The target is a TfoX N-terminal domain-containing protein from Hyphomicrobiales bacteria. The site considered here is made mostly of strands and their connecting loops, with aromatic, aliphatic and lysine side chains.

Target sequence: MPDRTELEDLFRPFGPVAIKRMFGGHGIYADGLMFALEASGEVYLKVDAESLPRFEAENLPPFVYETKHGQKHSMSYHLLPAAAYDDDDVLKHWARLALEAAYRAAGAKAGKARPKTAAAKKAPAKKVPAKKAPPKKR

The binder is a 116-residue nanobody, numbered sequentially along its chain, whose binding loops are CDR1, CDR2 and CDR3.

Starting sequence: EVQLQASGGGLVQAGGSLRLSCAASRSIDEFFGMGWYRQAPGKQRELVASIDLFGYISYPDSVKGRFAISRDNAENTVYLQMNSLKPEDTAVYYCNTGDFDGNEFWGQGTQVTVSS

In silico complex, binder last:
């Protein structure tokens, strides 16, 4: 299983990433957004409807798991191309697609509230730093 | 919003057993994995068991062979069976989970006290 240093080295050509250990794997973050995950030694990239055709064109399979009932489920994460492990330009290209999908997902959640009424009441005082943010440590 | 309800703690003699439960307010199929952590007074919180959505289970050496994590998806509940308990297992035990957007959710702790 790759450790944090190995994952940081992999993504070095793309830019700074934060790695958090998650339930036998790792979450990989840029700009505070999770855009990749590592599970069972494989790295998967976040995908959405806009980026999916690019992953399908390269036959990059989805992250799939089997439930307790034997049914297979797929997630909106697809396998990192093998060439990215040895080619910085490939790594940068595909990591960028994943981060763009993460930004779109974050933008969709931020736009959920009715913009006119909800946006007018954004009070920054609710985010006082004295409140304990969840720890970002392992 | 996800809520986790941890229960099953208590006082037990060394060598005894306890079973902790963590019930989730949403389907546990929506999560990357589930885990149990513990924190003794004056110590850092540490992982004691995890199970990911593939069913891969991880334990630190300190509990391996004594603790077993399992899940019941129909009840949205994860269990921690703790056997051969030692006084050094005394801690507050917390369950947690995370979703595929990287959000983490923590339950309230349940106290486990192992008397010598």
């Amino acid at each position: 299983m790759p450790d944090r240093t190995e994952l940081e080295d992999l993504f070095r050509p793309f830019g700074p990433v934060a790695i958090k250990r998650m339930f036998g794997g790792h979450g990989i973050y840029a700009d505070g957004l999770m855009f990749a995950l590592e599970a069972s030694g494989e790295v998967y990239l976040k995908v959405d409807a806009e980026s999916l055709p690019r992953f399908e064109a390269e036959n990059l399979p989805p992250f799939v798991y089997e439930t307790k009932h034997g049914q297979k489920h797929s997630m909106s994460y697809h396998l990192l191309p093998a060439a990215a492990y040895d080619d910085d330009d490939v790594l940068k290209h595909w990591a960028r697609l994943a981060l763009e999908a993460a930004y779109r997902a974050a933008g969709a959640k931020a736009g959920k509230a009715r913009p006119k009424t909800a946006a007018a009441k954004k009070a920054p005082a609710k985010k006082v730093p004295a409140k304990k943010a969840p720890p970002k440590k392992r | 919003e996800v809520q986790l309800q941890a229960s099953g703690g208590g006082l037990v003699q060394a060598g005894g057993s306890l079973r902790l439960s963590c019930a989730a307010s949403r389907s546990i199929d929506e999560f990357f994995g589930m885990g149990w952590y513990r924190q003794a007074p004056g110590k850092q919180r540490e992982l004691v068991a995890s199970i990911d959505l593939f069913g891969y289970i991880s334990y630190p050496d300190s509990v391996k062979g004594r603790f077993a994590i399992s899940r019941d998806n129909a009840e949205n509940t994860v269990y921690l069976q703790m056997n051969s308990l030692k006084p050094e297992d005394t801690a507050v035990y917390y369950c947690n989970t995370g979703d595929f957007d990287g959000n983490e959710f923590w339950g309230q702790g349940t106290q486990v006290t192992v008397s010598s």

All structures and outcomes here are model predictions, and experiments might show something different. Each variant is made from, and compared with, the best so far, called the working design. We begin with a nanobody that the model cannot place reliably on the target.

## Variant 1

Does D52N+F54L reduce binding to the target?

Prediction: No, it increases it. A defined complex appears, in which the binder's Asn52 rests against the target's Phe23 and hydrogen-bonds to its backbone, while Leu54 meets the target's Phe63. A neutral amide may suit this aromatic neighborhood better than a charge, though the replacements are not tested separately. This becomes the working design.

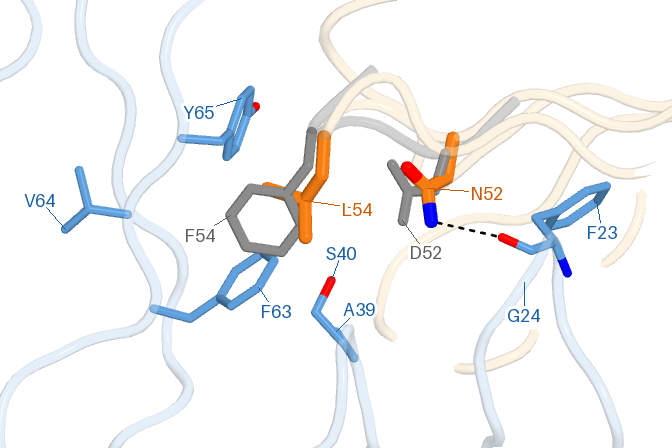
D52N and F54L near the target's Phe23 and Phe63, with old side chains gray, new ones orange and target residues blue. Only one of the repeated predictions is pictured each time, with dashes for its possible hydrogen bonds; only those that persist from model to model count as bonds in the text.

## Variant 2

In the computational model, does G35D+Y56G tighten or loosen the complex?

Prediction: Neither; it is about as tight as before. Asp35 leans on the target's Phe23, which glycine only grazed, but removing Tyr56 gives up contact with the target's Gly24. The binder's Ser50 and Leu53 also leave the target's Phe23 and Phe63, respectively. Gain and losses may cancel, and the working design stays.

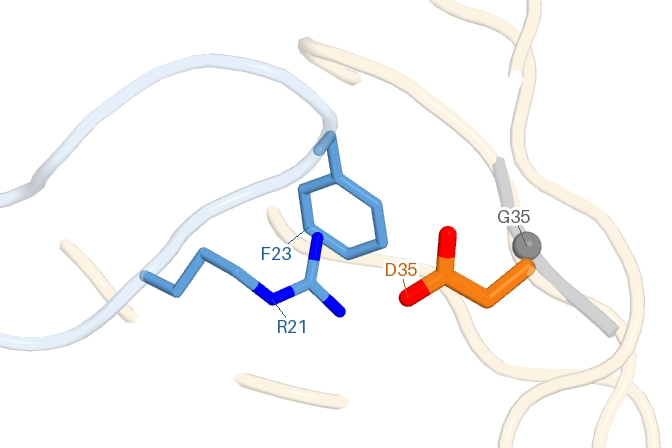
G35D beside the target's Arg21 and Phe23.

## Variant 3

True or false: the F32H+G102D variant binds less tightly than the working design.

Prediction: True, far less tightly. No reliable arrangement remains. The binder's Phe32 had nestled among the target's Met22, Phe23, Ala39 and Phe63, and histidine may be too polar for that setting. Asp102 could also be responsible, adding charge where glycine skimmed the target's Tyr29 and Met34.

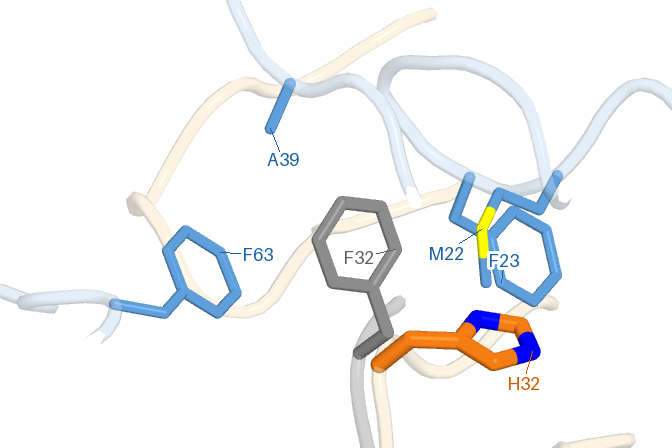
F32H with the target's Met22, Phe23, Ala39 and Phe63.

## Variant 4

Does S50R reduce binding?

Prediction: Yes, sharply. The binder's small Ser50 lies against the target's Phe23, and with arginine there the model finds no convincing complex. A long, charged side chain probably cannot fit so close to the ring.

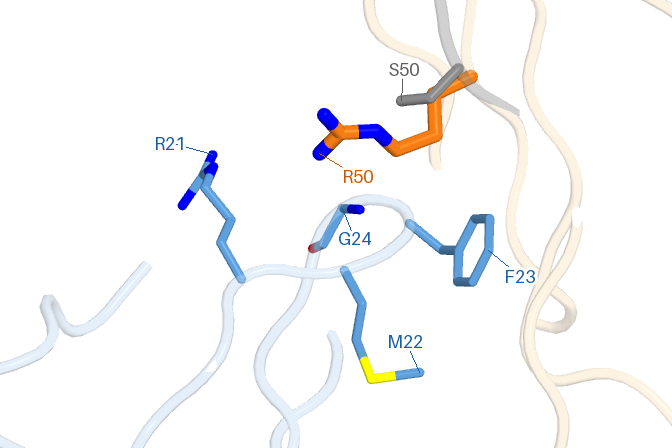
S50R near the target's Met22, Phe23 and Gly24.

## Variant 5

Does F32W+G33D tighten or loosen the modelled complex?

Prediction: It loosens it greatly. The binder's placement again becomes uncertain. Tryptophan enlarges the ring at 32, while aspartate puts a charge where Gly33 brushed the target's Phe23. Either could disturb the fit.

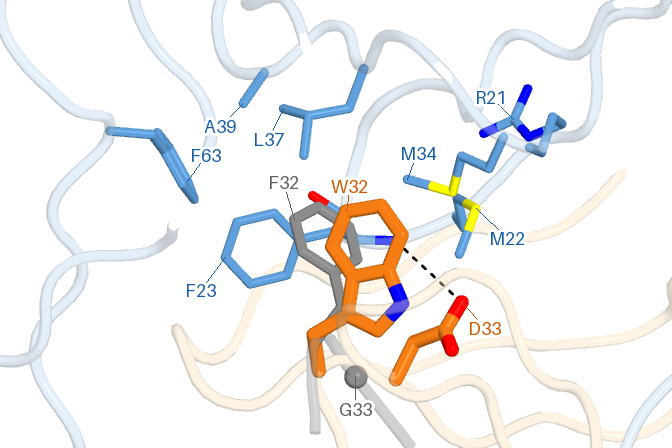
F32W and G33D near the target's Met22, Phe23 and Phe63.

## Variant 6

True or false: F32W+E104Y binds less tightly than the working design.

Prediction: True, it binds less tightly. Yet Trp32 keeps phenylalanine's partners and adds a hydrogen bond to the backbone of the target's Met22. Tyr104, replacing a glutamate with no lasting contact, touches the target's Phe23 and bonds to its Arg21 backbone. These added contacts do not explain the decline.

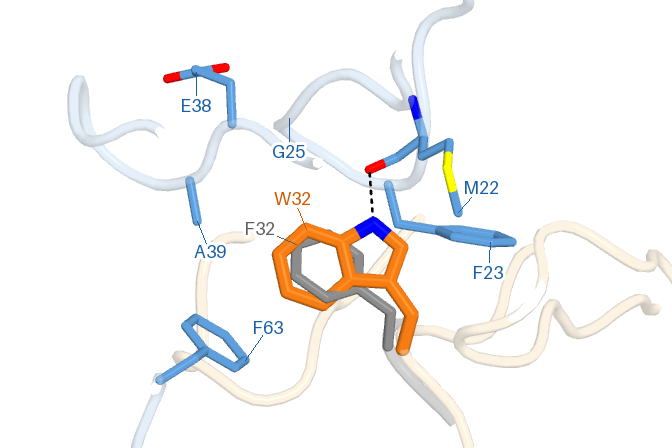
F32W among the target's Met22, Phe23, Ala39 and Phe63.

## Variant 7

Does I51V+F100Y reduce binding?

Prediction: Yes, it reduces it. The binder's Phe100 sits against the target's Leu37, Phe63, Met75 and Tyr77. Tyrosine keeps only Met75 and the backbone hydrogen bond to Tyr77, suggesting that its hydroxyl fits this nonpolar patch poorly. Position 51 only grazes the target's Phe23 either way, although its part cannot be excluded.

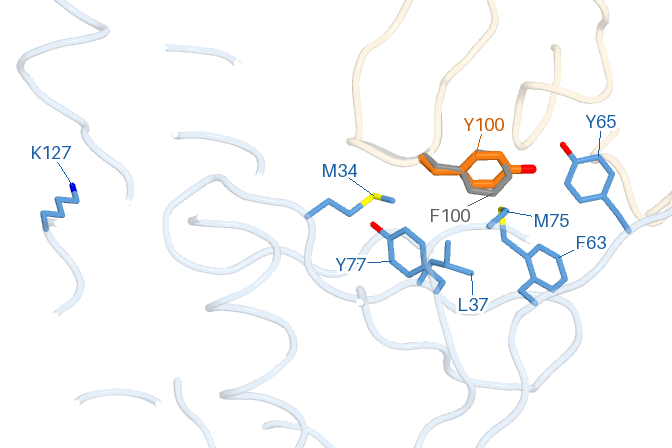
F100Y with the target's Leu37, Phe63, Met75 and Tyr77.

## Variant 8

In the model, does L53I+G98I tighten or loosen the complex?

Prediction: It tightens the complex. Ile53 retains leucine's contacts with the target's Phe63 and Tyr65. Ile98 lies against the target's Met22 and Phe23, where glycine offered almost nothing, so burying more nonpolar surface is a plausible explanation, though the pair is not separated.

The binder also resettles. Its Tyr37 meets the target's Phe23 as its Phe32 and Asn96 leave that ring. Its Phe100 reaches the target's Tyr65, and its Gly102 backbone bonds to the target's Tyr29. Both replacements join the working design.

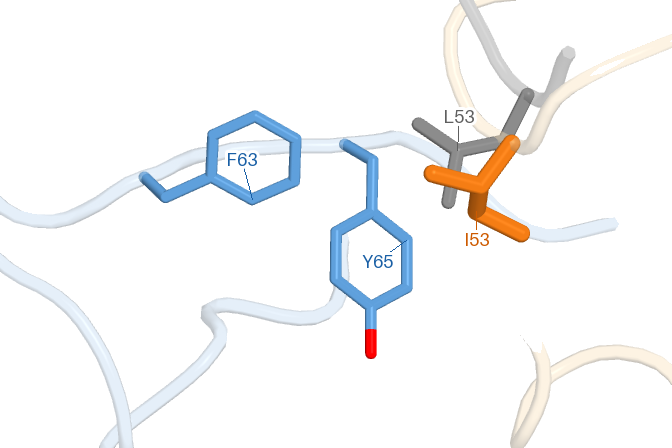
L53I beside the target's Phe63 and Tyr65.

## Variant 9

True or false: D99F+E104D binds less tightly than the working design.

Prediction: True, binding weakens. The binder's Glu104 now forms a salt bridge with the target's Lys20, which aspartate, one carbon shorter, scarcely reaches. The bridge from binder Asp101 to target Lys46 goes too. Position 99 stays marginal, and a new contact from binder Phe32 to target Leu37 apparently cannot compensate.

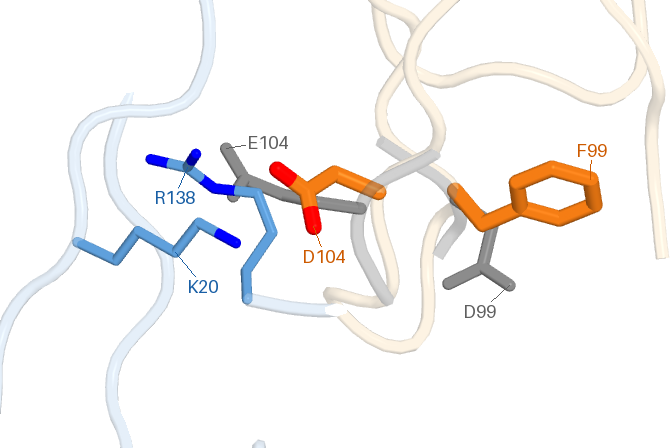
E104D and D99F with the target's Lys20 and Arg138.

## Variant 10

Does L54S+N103S reduce binding?

Prediction: Yes, it does. Small, polar Ser54 only skims the target's Phe63, which leucine covered, while position 103 stays at the fringe of the target's Lys109. The binder's Phe32 regains the target's Phe23, but its Asp29, Tyr37 and Asn73 lose the target's Thr67, Phe23 and Lys68, respectively. Lost nonpolar bulk at 54 is the likelier cause.

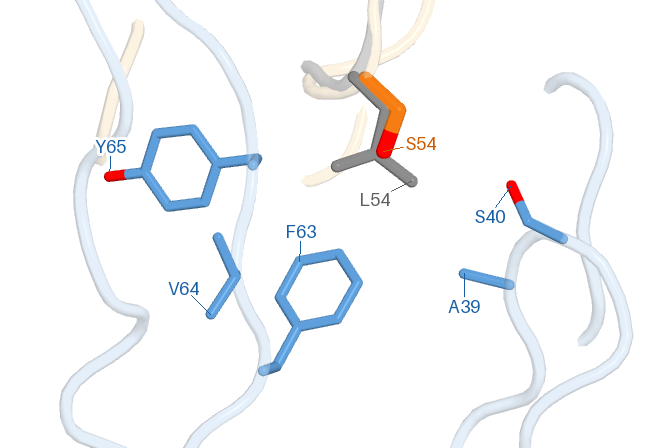
L54S near the target's Phe63 and Tyr65.

## Variant 11

Does F32L tighten or loosen the computed complex?

Prediction: Neither; it is essentially unchanged. Leu32 trades the target's Met22, Ala39 and Phe63 for its Met34, and the binder's Tyr37 and Phe100 lose the target's Phe23 and Leu37, respectively. A smaller nonpolar side chain seems tolerable, though the contacts alone would suggest a cost. The working design keeps Phe32.

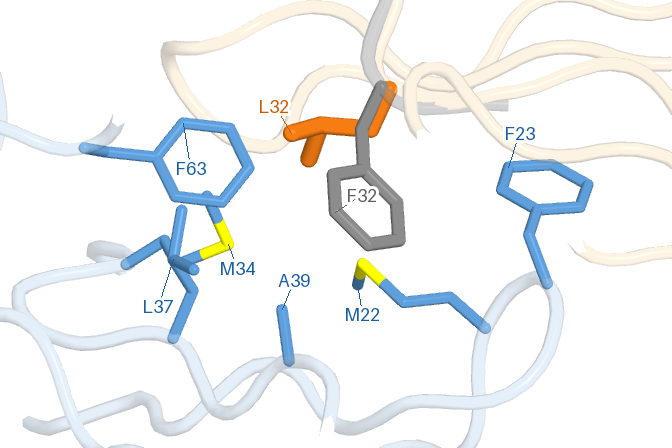
F32L among the target's Met22, Met34, Ala39 and Phe63.

## Variant 12

True or false: F32W alone binds less tightly than the working design.

Prediction: False; it binds more tightly. Trp32 keeps the target's Met22, Ala39 and Phe63 and extends to its Phe23 and Leu37. The indole also offers an NH, which phenylalanine lacks, and hydrogen-bonds to the Met22 backbone. The binder's Leu47 gains the target's Phe23, while its Gly102 loses the bond to the target's Tyr29.

F32W enters the working design. Its earlier setbacks may reflect the accompanying replacements, or a background still lacking Ile53 and Ile98.

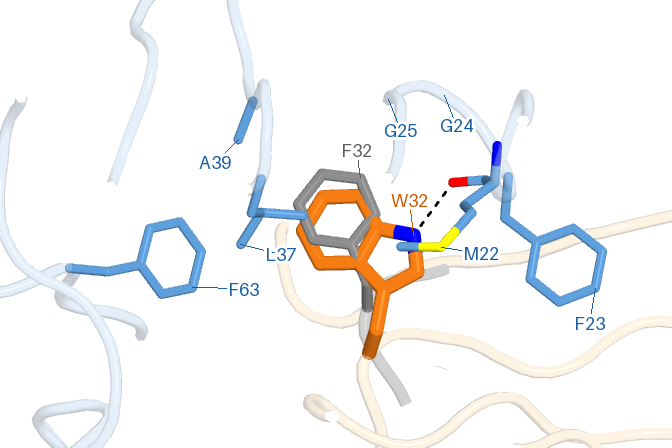
F32W among the target's Met22, Phe23, Leu37, Ala39 and Phe63.

## Variant 13

Does S58N+I98V reduce binding?

Prediction: Yes, it lowers it. Neither residue at 58 engages the target, and Val98 still touches the target's Met22 and Phe23. However, the binder moves, separating its Leu47 from that Phe23 and breaking its Asp29 backbone bond to the target's Tyr65. The shorter valine may support the interface less well.

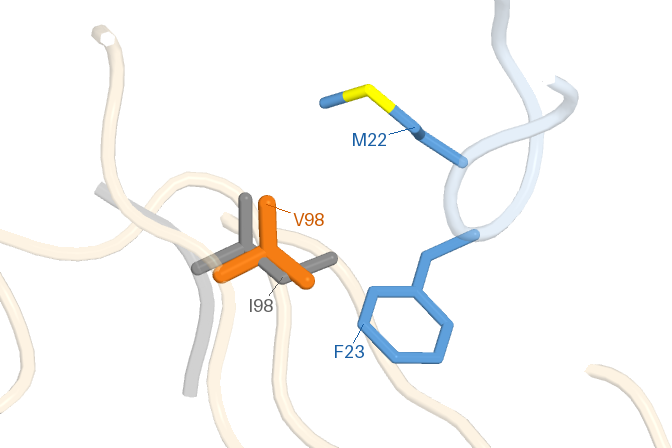
I98V beside the target's Met22 and Phe23.

## Variant 14

In the model, does D29L+I98V tighten or loosen the complex?

Prediction: It loosens it substantially. Leu29 preserves aspartate's backbone bond to the target's Tyr65 and its contact with Thr67. Val98 keeps its partners too, but the binder shifts and its Leu47 again leaves the target's Phe23. The contacts do not account for so large a drop.

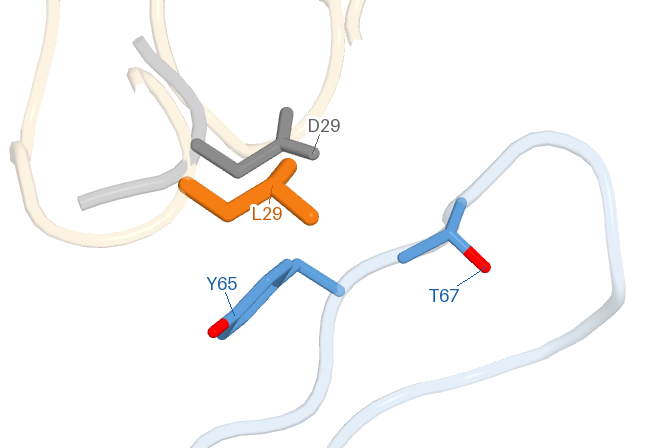
D29L beside the target's Tyr65 and Thr67.

## Variant 15

True or false: I28L binds less tightly than the working design.

Prediction: False; binding is roughly equal. Although the binder adjusts its position, neither isomer at 28 holds a contact with the target, which probably explains the indifference. Ile28 stays.

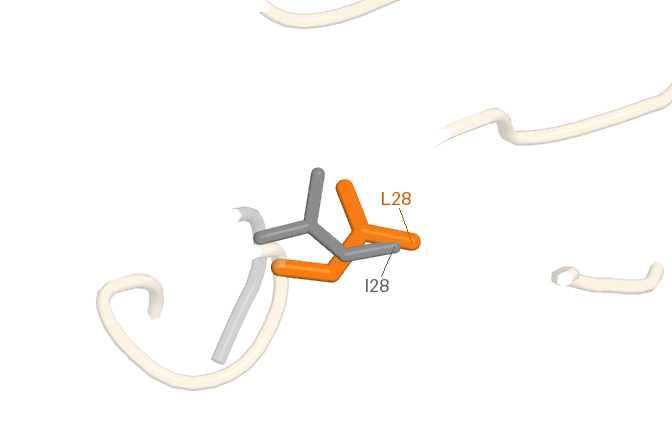
I28L, with no target residue close enough to draw.

## Variant 16

Does I57T+I98V reduce binding?

Prediction: Yes, it reduces it. Position 57 makes no lasting contact before or after. Val98 retains the target's Met22 and Phe23, but once more the binder moves and its Leu47 loses that ring. The same direction with three different partners implicates I98V, although it is never tested alone.

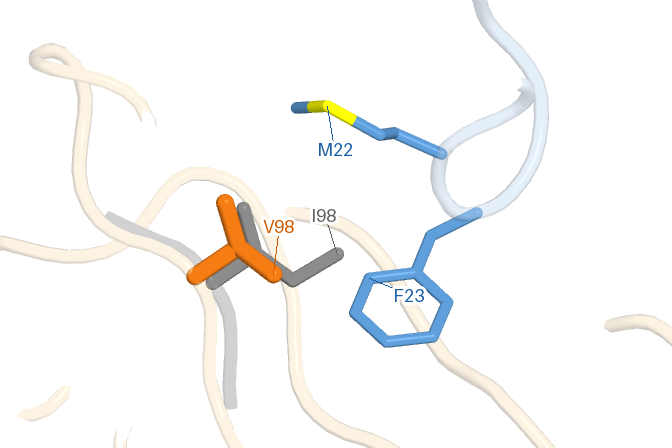
I98V against the target's Met22 and Phe23.

## Variant 17

Does G35T+I53L tighten or loosen the modelled complex?

Prediction: It loosens it markedly. Leu53 keeps the target's Tyr65 but loses its Phe63, while Thr35, like glycine, only brushes its Phe23. As the binder reorients, its Trp32 gives up the target's Ala39 and the Met22 hydrogen bond, and its Asp29 loses the bond to the target's Tyr65. New contacts from binder Trp32 and Gly102 to target Met34 and Tyr29, respectively, seem insufficient. Either change in side-chain shape could have displaced the loops.

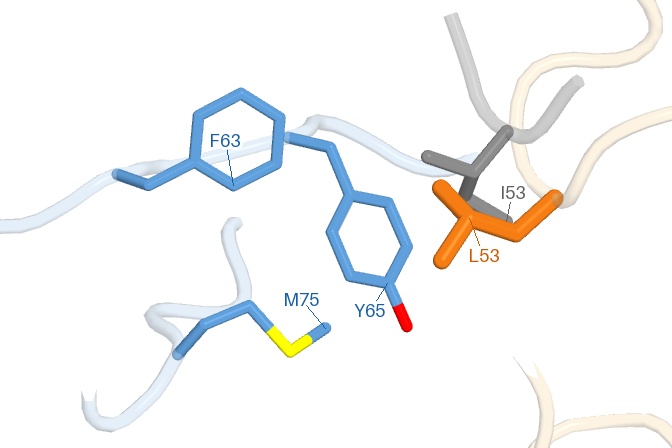
I53L near the target's Phe63, Tyr65 and Met75.

## Variant 18

True or false: S50G+D99E binds less tightly than the working design.

Prediction: False; binding is about the same. Gly50 has less hold than serine on the target's Phe23, and as the binder shifts, its Tyr56 meets that ring and its Leu47 leaves, perhaps an even trade. Neither acid at 99 engages the target. The working design stands.

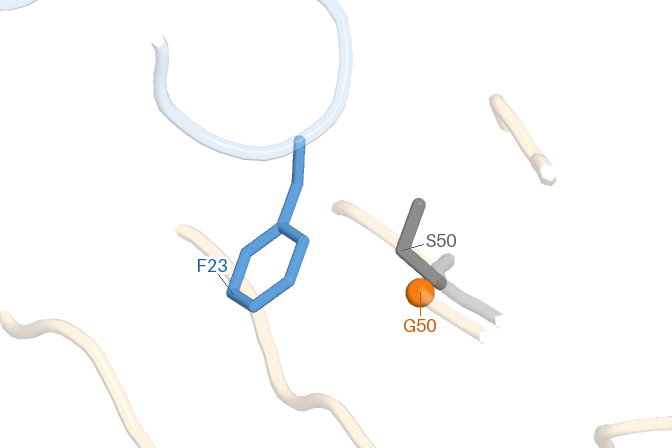
S50G beside the target's Phe23.

## The resulting design

The best design is variant 12, carrying F32W+D52N+L53I+F54L+G98I. It is predicted to bind far better than the start, through a confidently modelled interface.

Final sequence: EVQLQASGGGLVQAGGSLRLSCAASRSIDEFWGMGWYRQAPGKQRELVASINILGYISYPDSVKGRFAISRDNAENTVYLQMNSLKPEDTAVYYCNTIDFDGNEFWGQGTQVTVSS

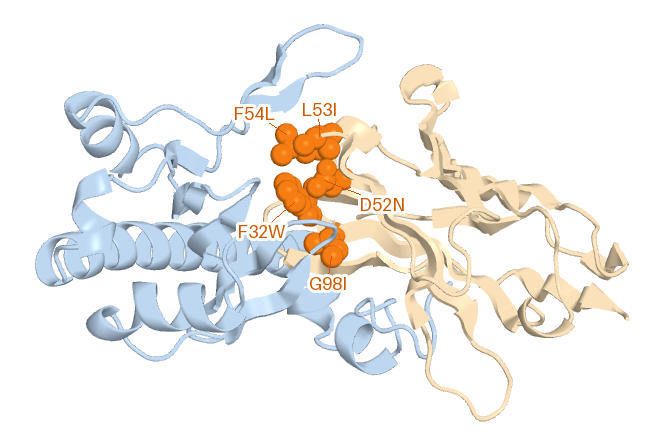
The whole final complex, with the target pale blue, the binder pale orange and side chains that differ from the start as orange spheres.

So what does this target want? The predictions favor nonpolar cover for its Met22, Phe23, Leu37, Phe63 and Tyr65. On the binder, that means tryptophan at 32, which also bonds to the target's backbone, isoleucine at 53 and 98, leucine at 54 and phenylalanine at 100. Around the target's Phe23, they favor a neutral hydrogen-bonding Asn52 and a small residue at 50, with framework Leu47 alongside.

The modelled interface is completed by polar contacts: binder Asp101 pairs with target Lys46 and Lys109, and binder Glu104 with target Lys20. The backbones of binder Asp29 and Phe100 bond to target Tyr65 and Tyr77, respectively.

The clearest thing to avoid is arginine at binder position 50. On the evidence of paired replacements, the predictions also discourage histidine at 32, aspartate at 33 or 102, leucine at 29, threonine at 35, tyrosine at 100, and shorter side chains at 54, 98 or 104.